Swaps in a minibinder against a four helix bundle protein

The target is a four helix bundle protein from an Acidobacteriota bacterium.

Target sequence: MSESIVLTKAIKFALRIVALYRYLTDEKKEFVMSKQILLSGAFIAKHVNAALHARSREAFASEMYVALQKALETQLWLLLLNEAKFISNEQHQSMKDDCVEMIKLTSSISKTSHQNE

Starting binder: ESEEAKKARRLSKLLDETYEFANSKSGAIKEKAQKFADEIQVLYVNLLEIAQKFKEAGGEGGGSEEDQELAEKLADEHDELVEEVEEFMKNN

In silico complex, binder last:
């Protein structure tokens, strides 16, 4: 059940990513990186949710590891969007803080699942 | 499991299928499949969120009238998008 808090946070972050995607496509007319960050950011929630419905410890650990990888990808896209001037330093920092929280949560759960095998 | 969560799970599967389809194609067909994948992702996140809201409010019948109306709208959008994407992939 501690993992349901992770899903709630993953959904909240994914909603921010959807809003960023719409801002990039609608206002900035950016269509390449916006698709990538939508995929990676939404996939954090997708794989966390899949982990919570997993039928084995192996499937749970695998889904959480993928969620971690998607969070790391999202951090990179946020950096690149900021470097290319599509988002401000303030927007980048705000999104990065949430993304780092997702990285920490998915990493911690991944380590615990592996160590307790 | 709520109806919204079931629909989200179906979209998650459809999203994987849509990416596999897009990876097997090129040109305009690939681009359209990728656009569908974007739409599936947005709807998926919205369905997960409303499903979580209902779960936190004590299950079916929870949440505000506005949330229940949104869930109905999202359910309609889900049915329409699934049909459209499946037909697109079947015909291309």
């Amino acid at each position: 059940m501690s993992e349901s808090i992770v899903l709630t946070k993953a959904i909240k972050f994914a909603l921010r990513i959807v809003a960023l995607y719409r801002y990039l496509t609608d206002e900035k007319k950016e269509f390449v990186m916006s698709k990538q960050i939508l995929l990676s950011g939404a996939f954090i929630a997708k794989h966390v949710n899949a982990a919570l419905h997993a039928r084995s410890r192996e499937a749970f650990a695998s889904e959480m590891y993928v969620a971690l990888q998607k969070a790391l990808e999202t951090q990179l896209w946020l950096l690149l969007l900021n470097e290319a001037k599509f988002i401000s330093n303030e927007q980048h920092q705000s999104m990065k803080d949430d993304c780092v929280e997702m990285i920490k949560l998915t990493s911690s759960i991944s380590k615990t699942s592996h160590q307790n095998e | 499991e709520s109806e919204e969560a079931k629909k989200a799970r179906r979209l998650s599967k459809l999203l994987d299928e849509t990416y596999e389809f897009a990876n097997s194609k090129s040109g305009a067909i690939k681009e359209k499949a990728q656009k569908f994948a974007d739409e599936i992702q947005v709807l998926y996140v919205n369905l997960l969120e409303i499903a979580q809201k209902f779960k936190e409010a004590g299950g079916e019948g929870g949440g505000s009238e506005e949330d229940q109306e949104l869930a109905e709208k999202l359910a309609d959008e889900h049915d329409e998008l699934v049909e459209e994407v499946e037909e697109f992939m079947k015909n291309n």

Every structure and effect described here comes from a computer prediction of the interface, not from measurement.

1. What do E1N, D38W and Y44Q do to the starting binder? Predicted affinity falls sharply. In this parent, Asp38 hydrogen-bonds to target Tyr21 and forms a salt bridge with target Lys35, Tyr44 rests against target Lys46, and Glu1 has no steady partner. The model cannot place the mutant reliably, so crowding by tryptophan and loss of the tyrosine ring are only possible causes.

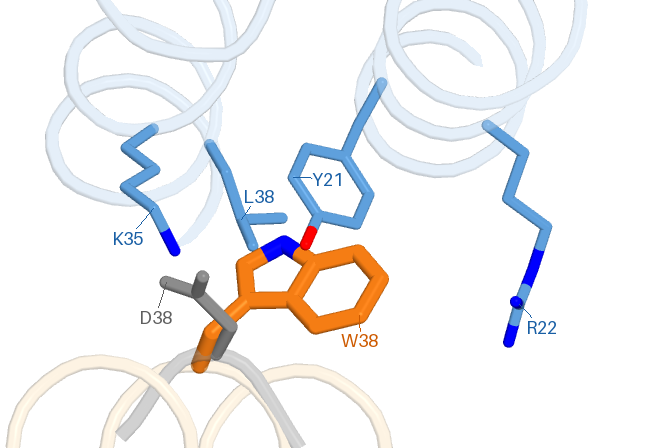
D38W laid onto the parent's pose, with the old side chain gray, the new one orange, and target Tyr21, Lys35 and Leu38 blue. The close-ups each come from a single predicted structure, whose polar contacts are dashed; only those that persist from model to model count as bonds in the text.

2. How does the same parent fare with D16E, Y44F and E56M? It becomes a much poorer predicted binder, with no dependable pose. The parent's Asp16 pairs with target Lys46, which its Tyr44 also touches, while its Glu56 grazes target Thr8. Even conservative swaps around that lysine may be costly, though their effect cannot be separated from that of E56M.

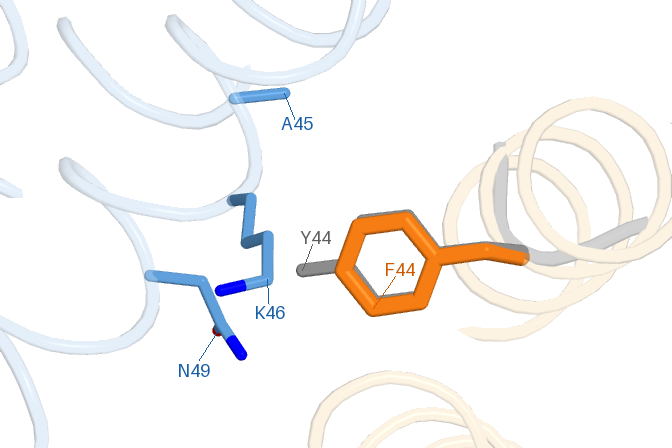
Y44F laid onto the parent's pose, beside target Ala45, Lys46 and Asn49.

3. What follows from L15M in the binder's first helix, with L48V and E49Q in its second? By the model, this mutant is far less likely to bind. The parent's Leu15 lies against target Phe43 and Lys46, and its Leu48 and Glu49 both meet target Ile11. A shorter valine might cover that hydrophobic spot poorly, but the mutant's placement is too uncertain to tell.

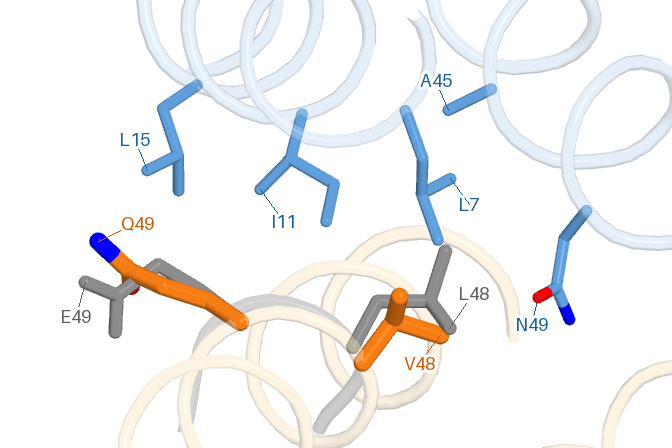
L48V and E49Q near target Ile11, Leu15 and Asn49.

4. Do S12D, Y19L and Q52I help or hurt? Together they are predicted to destabilize the complex greatly. In the parent, Ser12 hydrogen-bonds to target Lys46, Tyr19 covers target Leu39 and Phe43, and Gln52 hydrogen-bonds to target Thr8. No trustworthy pose emerges for the mutant. Leucine lacks the ring and isoleucine's side chain cannot hydrogen-bond, so either may contribute.

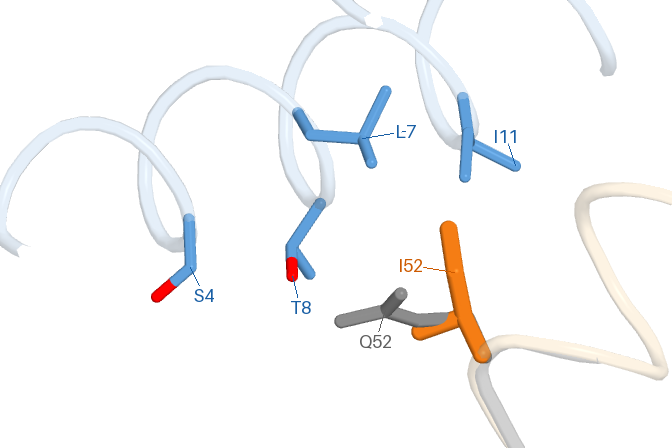
Q52I laid onto the parent's pose, by target Leu7, Thr8 and Ile11.

5. What is the effect of L15Y with D38S? The mutant is a better predicted binder and becomes the parent. Tyr15 keeps the contact with target Phe43 and trades target Lys46 for Leu39, while binder Tyr19 loses its hold on Leu39 and Phe43. Ser38 gives up aspartate's hydrogen bond and salt bridge, but binder Val42 now reaches target Tyr21, and binder Gln41 and Tyr44 reach target Phe43. The new packing may outweigh the lost polar bonds, though neither swap is tested alone.

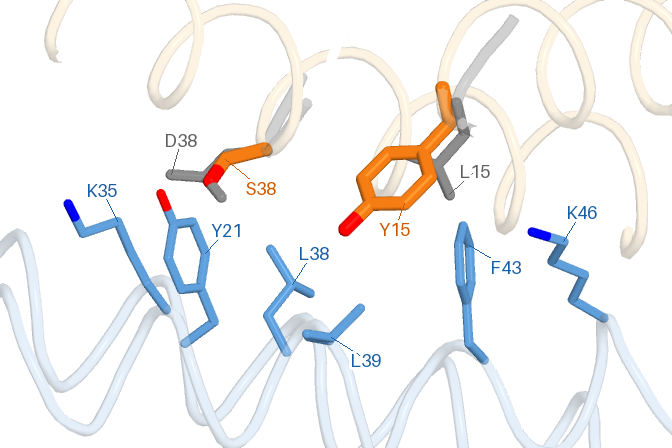
D38S and L15Y among target Tyr21, Lys35, Leu39 and Phe43.

6. How does this parent respond to Q41M and Y44N? It is expected to become a far weaker binder, and its position on the target is left unresolved. Before the swaps, Gln41 sits against target Leu38 and Phe43, and Tyr44 spans target Phe43 and Lys46. Small, polar asparagine probably cannot replace the ring's broad surface, and methionine may share the blame.

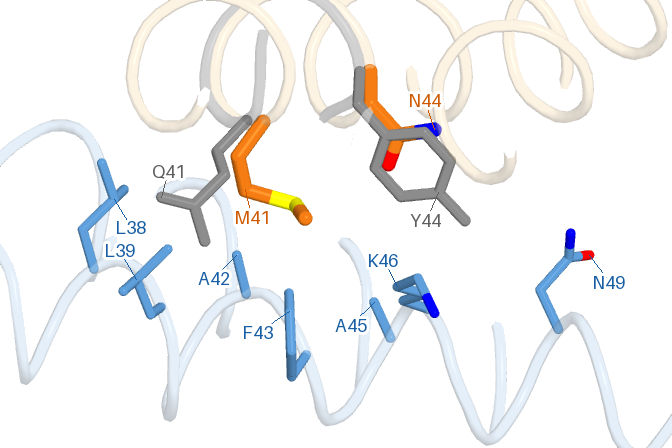
Q41M and Y44N facing target Leu38, Phe43 and Lys46.

7. What happens with S12E, S38Y and Y44W? Predicted affinity drops steeply. The parent's Ser12 only brushes target Lys46, and its Ser38 sits lightly by target Tyr21, Lys35 and Leu38. Each swap adds bulk, including the one at Tyr44 over target Phe43. Crowding is a reasonable guess, but there is no reliable pose to check it against.

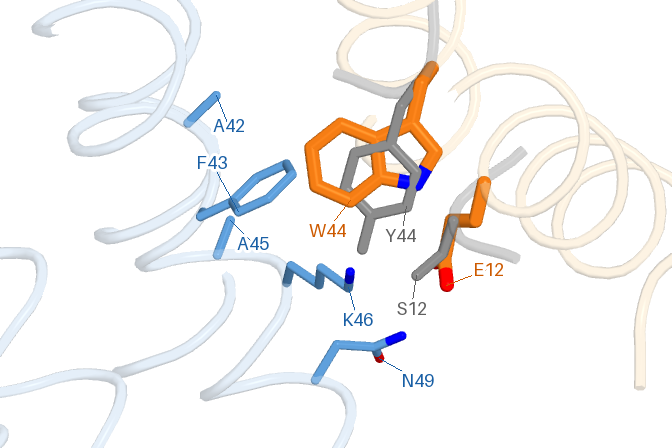
Y44W and S12E around target Phe43, Lys46 and Asn49.

8. Where do S12D, Y15L and Q52L leave the binder? It is much less likely to bind, by the model. Asp12 gains a salt bridge to target Lys46, Leu15 keeps target Phe43 but leaves Leu39 to binder Tyr19, and residue 52 shifts from target Ile11 to Thr8. Elsewhere, binder Tyr44 parts from target Phe43, binder Leu48 from target Ala45, and binder Glu56 loses a hydrogen bond to target Thr8. The added charge pair apparently cannot repay these scattered losses.

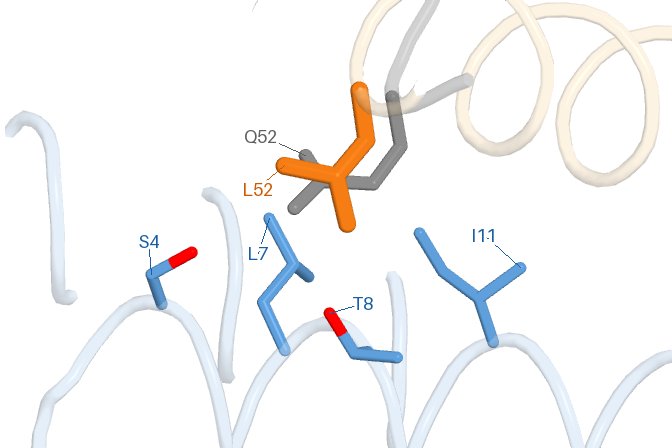
Q52L beside target Leu7, Thr8 and Ile11.

9. What comes of combining S12E, Q41W and N46V? The result is a far poorer predicted binder that the model cannot dock with confidence. The parent's Ser12 and Asn46 are peripheral, the latter just reaching target Leu15 and Arg22, whereas its Gln41 lies against target Leu38 and Phe43. Tryptophan may be too large there, although it is not tested alone.

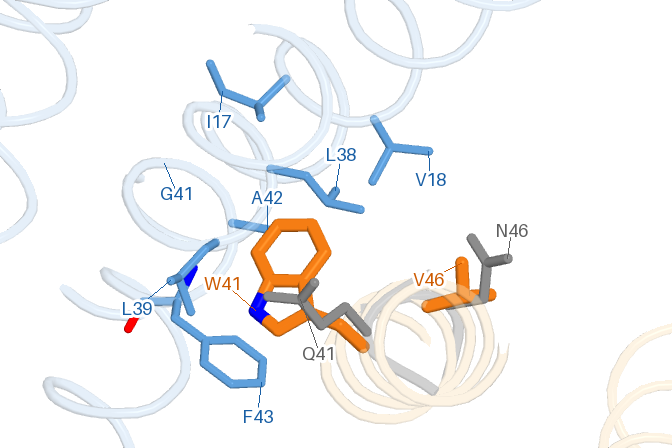
Q41W and N46V laid onto the parent's pose, near target Val18, Leu38 and Phe43.

10. Which way do Q34L, F36L and S38D move the prediction? The mutant is expected to be a weaker binder. Asp38 recovers its hydrogen bond to target Tyr21 and salt bridge to target Lys35, Leu34 makes a backbone hydrogen bond to that lysine, and residue 36 still has no steady partner. However, binder Val42 loses target Tyr21 and binder Tyr44 loses target Phe43. Polar groups must shed water to pair up, which may make these bonds worth less than the packing.

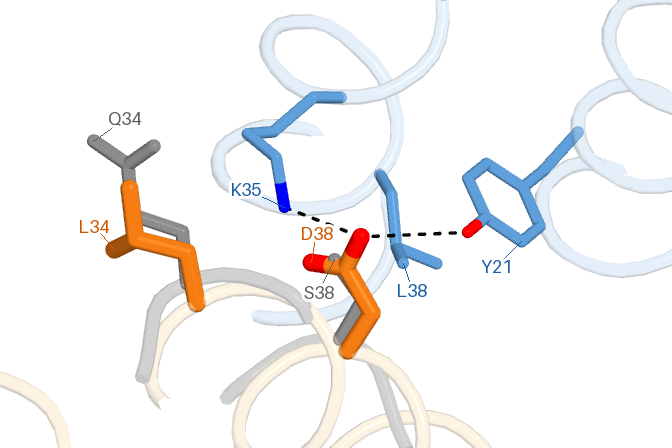
S38D and Q34L next to target Tyr21, Lys35 and Leu38.

11. How do Y44F and E49T affect the complex? They are predicted to destabilize it severely. Phe44 keeps target Lys46 but loses Phe43, while Thr49 touches target Ile11 and Leu15 just as glutamate did. Binder Val42 also comes away from target Tyr21 and Leu38, and binder Leu48 from target Ala45, suggesting that the second helix sits less snugly.

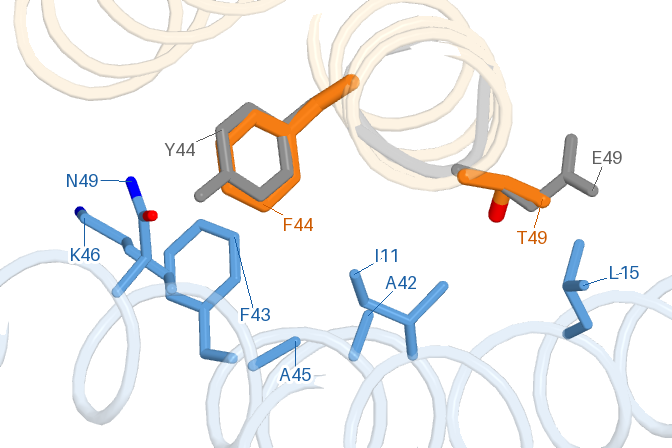
Y44F and E49T with target Ile11, Leu15, Phe43 and Lys46.

12. What do Y15L, S38T and E49A do together? Predicted affinity rises, and this mutant takes over as the parent. Binder Leu15 returns to target Phe43 and Lys46, Thr38 rests on target Tyr21 where serine hardly reached, and Ala49 keeps target Leu15 while releasing Ile11. Binder Gln41 regains a hydrogen bond to the backbone of target Leu39, and binder Val45 adds target Ala42, although the extra packing that Gln41, Val42 and Tyr44 made in mutant 5 is gone. Compact side chains at 38 and 49 may help the helix settle, but the credit belongs to the set.

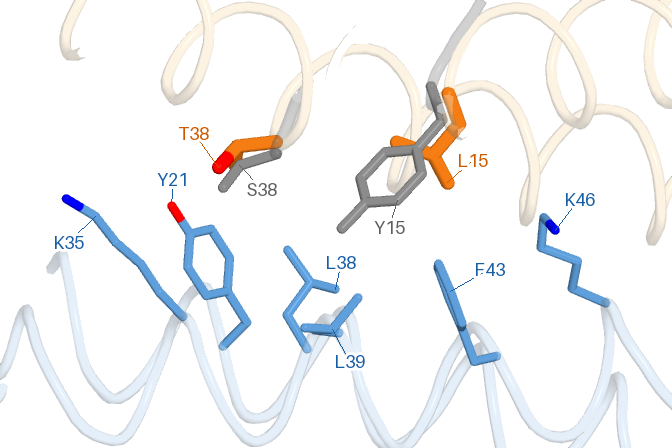
Y15L and S38T among target Tyr21, Leu38, Phe43 and Lys46.

13. How does a mutant with E1R, Q52V and E56D compare with this parent? It is a much poorer predicted binder. Gln52 and Glu56 both hydrogen-bond to target Thr8 in the parent. Val52 retains only the contact with target Ile11, Asp56 has no steady partner, and Arg1 loses a faint touch on target His53. The likeliest inference is that Thr8 needs polar partners long enough to reach it.

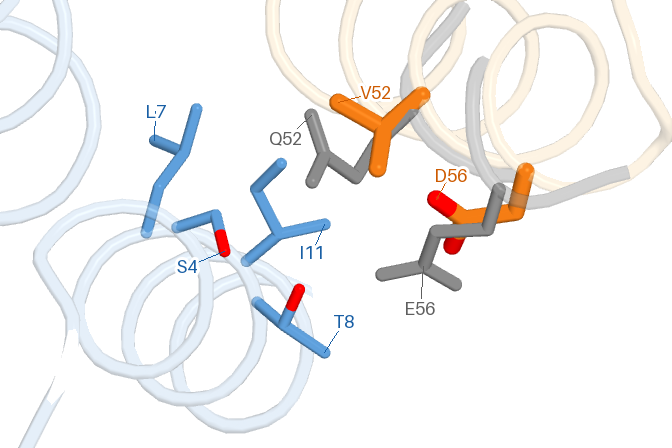
Q52V and E56D by target Leu7, Thr8 and Ile11.

14. What is the outcome of S12Q, T38I and V45E? By the model, binding becomes far less likely. The parent's Val45 nestles among target Ala14, Leu15, Val18 and Ala42. The mutant docks differently: Glu45 hydrogen-bonds to target Ser4 and meets Phe60, Met64 and Ile109, residue 12 leaves target Lys46 for Arg57 and Thr112, and residue 38 leaves target Tyr21. The cost of burying a charge in the original hydrophobic pocket plausibly drives the move, though the other swaps may contribute.

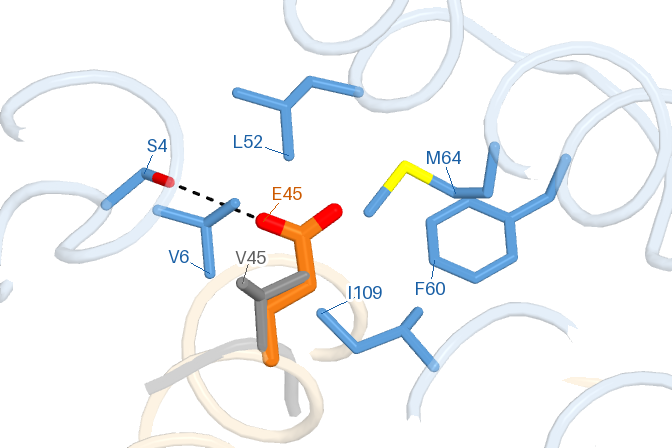
V45E with the parent laid onto the mutant's pose, near target Ser4, Phe60, Met64 and Ile109.

15. What results from pairing Y19F with K35D? The mutant is expected to be a stronger binder, and both swaps are carried forward. Phe19 covers target Leu39 and Phe43 as tyrosine did, so the hydroxyl seems dispensable on this nonpolar patch. Binder Lys35 had no steady contact, whereas Asp35 forms a salt bridge with the target's own Lys35. Either swap could explain the gain, which comes despite binder Gln41 losing its hydrogen bond to the target backbone.

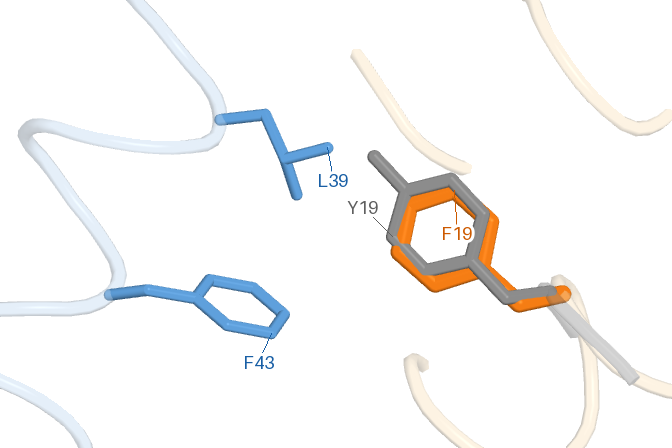
Y19F against target Leu39 and Phe43.

16. How does this parent fare with E1I, L15I and F19V? Predicted affinity falls a long way. Ile15 holds target Phe43 but not Lys46, Val19 loses target Leu39 and Phe43, and Ile1 makes no steady contact. Binder Thr38 also slides from target Tyr21 to Lys35 and Leu38. The β-branched side chains at 15 and 19 probably reach less far and suit the first helix less well.

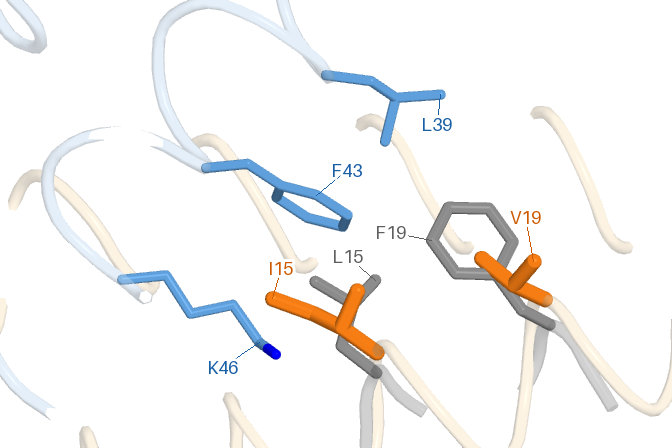
L15I and F19V facing target Leu39, Phe43 and Lys46.

The best design overall is mutant 15, a far better predicted binder than the start, from which it differs by Y19F, K35D, D38T and E49A.

Its sequence: ESEEAKKARRLSKLLDETFEFANSKSGAIKEKAQDFATEIQVLYVNLLAIAQKFKEAGGEGGGSEEDQELAEKLADEHDELVEEVEEFMKNN

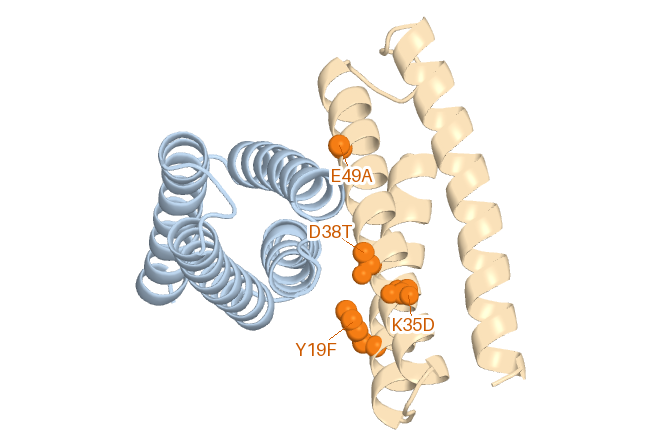
The whole final complex, with the target pale blue, the binder pale orange and the side chains that differ from the start as orange spheres.

The predictions favor a hydrophobic center on the binder's second helix: Val42 on target Val18 and Leu38, Val45 among target Ala14, Leu15, Val18 and Ala42, Leu48 on target Ile11, and a small Ala49 on target Leu15. Alongside, Gln41 meets target Leu38 and Leu39, and Tyr44 lies on target Lys46. From the first helix, they favor leucine or tyrosine at 15 and an aromatic ring at 19 to cover the patch around target Phe43. Polar residues complete the rim, with Asp16 and Asp35 opposite target Lys46 and Lys35, a compact Thr38 on target Tyr21, and the long Gln52 and Glu56 reaching target Thr8.

Because the swaps come in groups, what to avoid is an inference. The predictions disfavor mutants with a charge at binder position 45, large rings at 38 or 41, aliphatic residues at 19 or 52, or any tested replacement of Ser12 or Tyr44. They also disfavor an added salt bridge when packing elsewhere is lost along with it.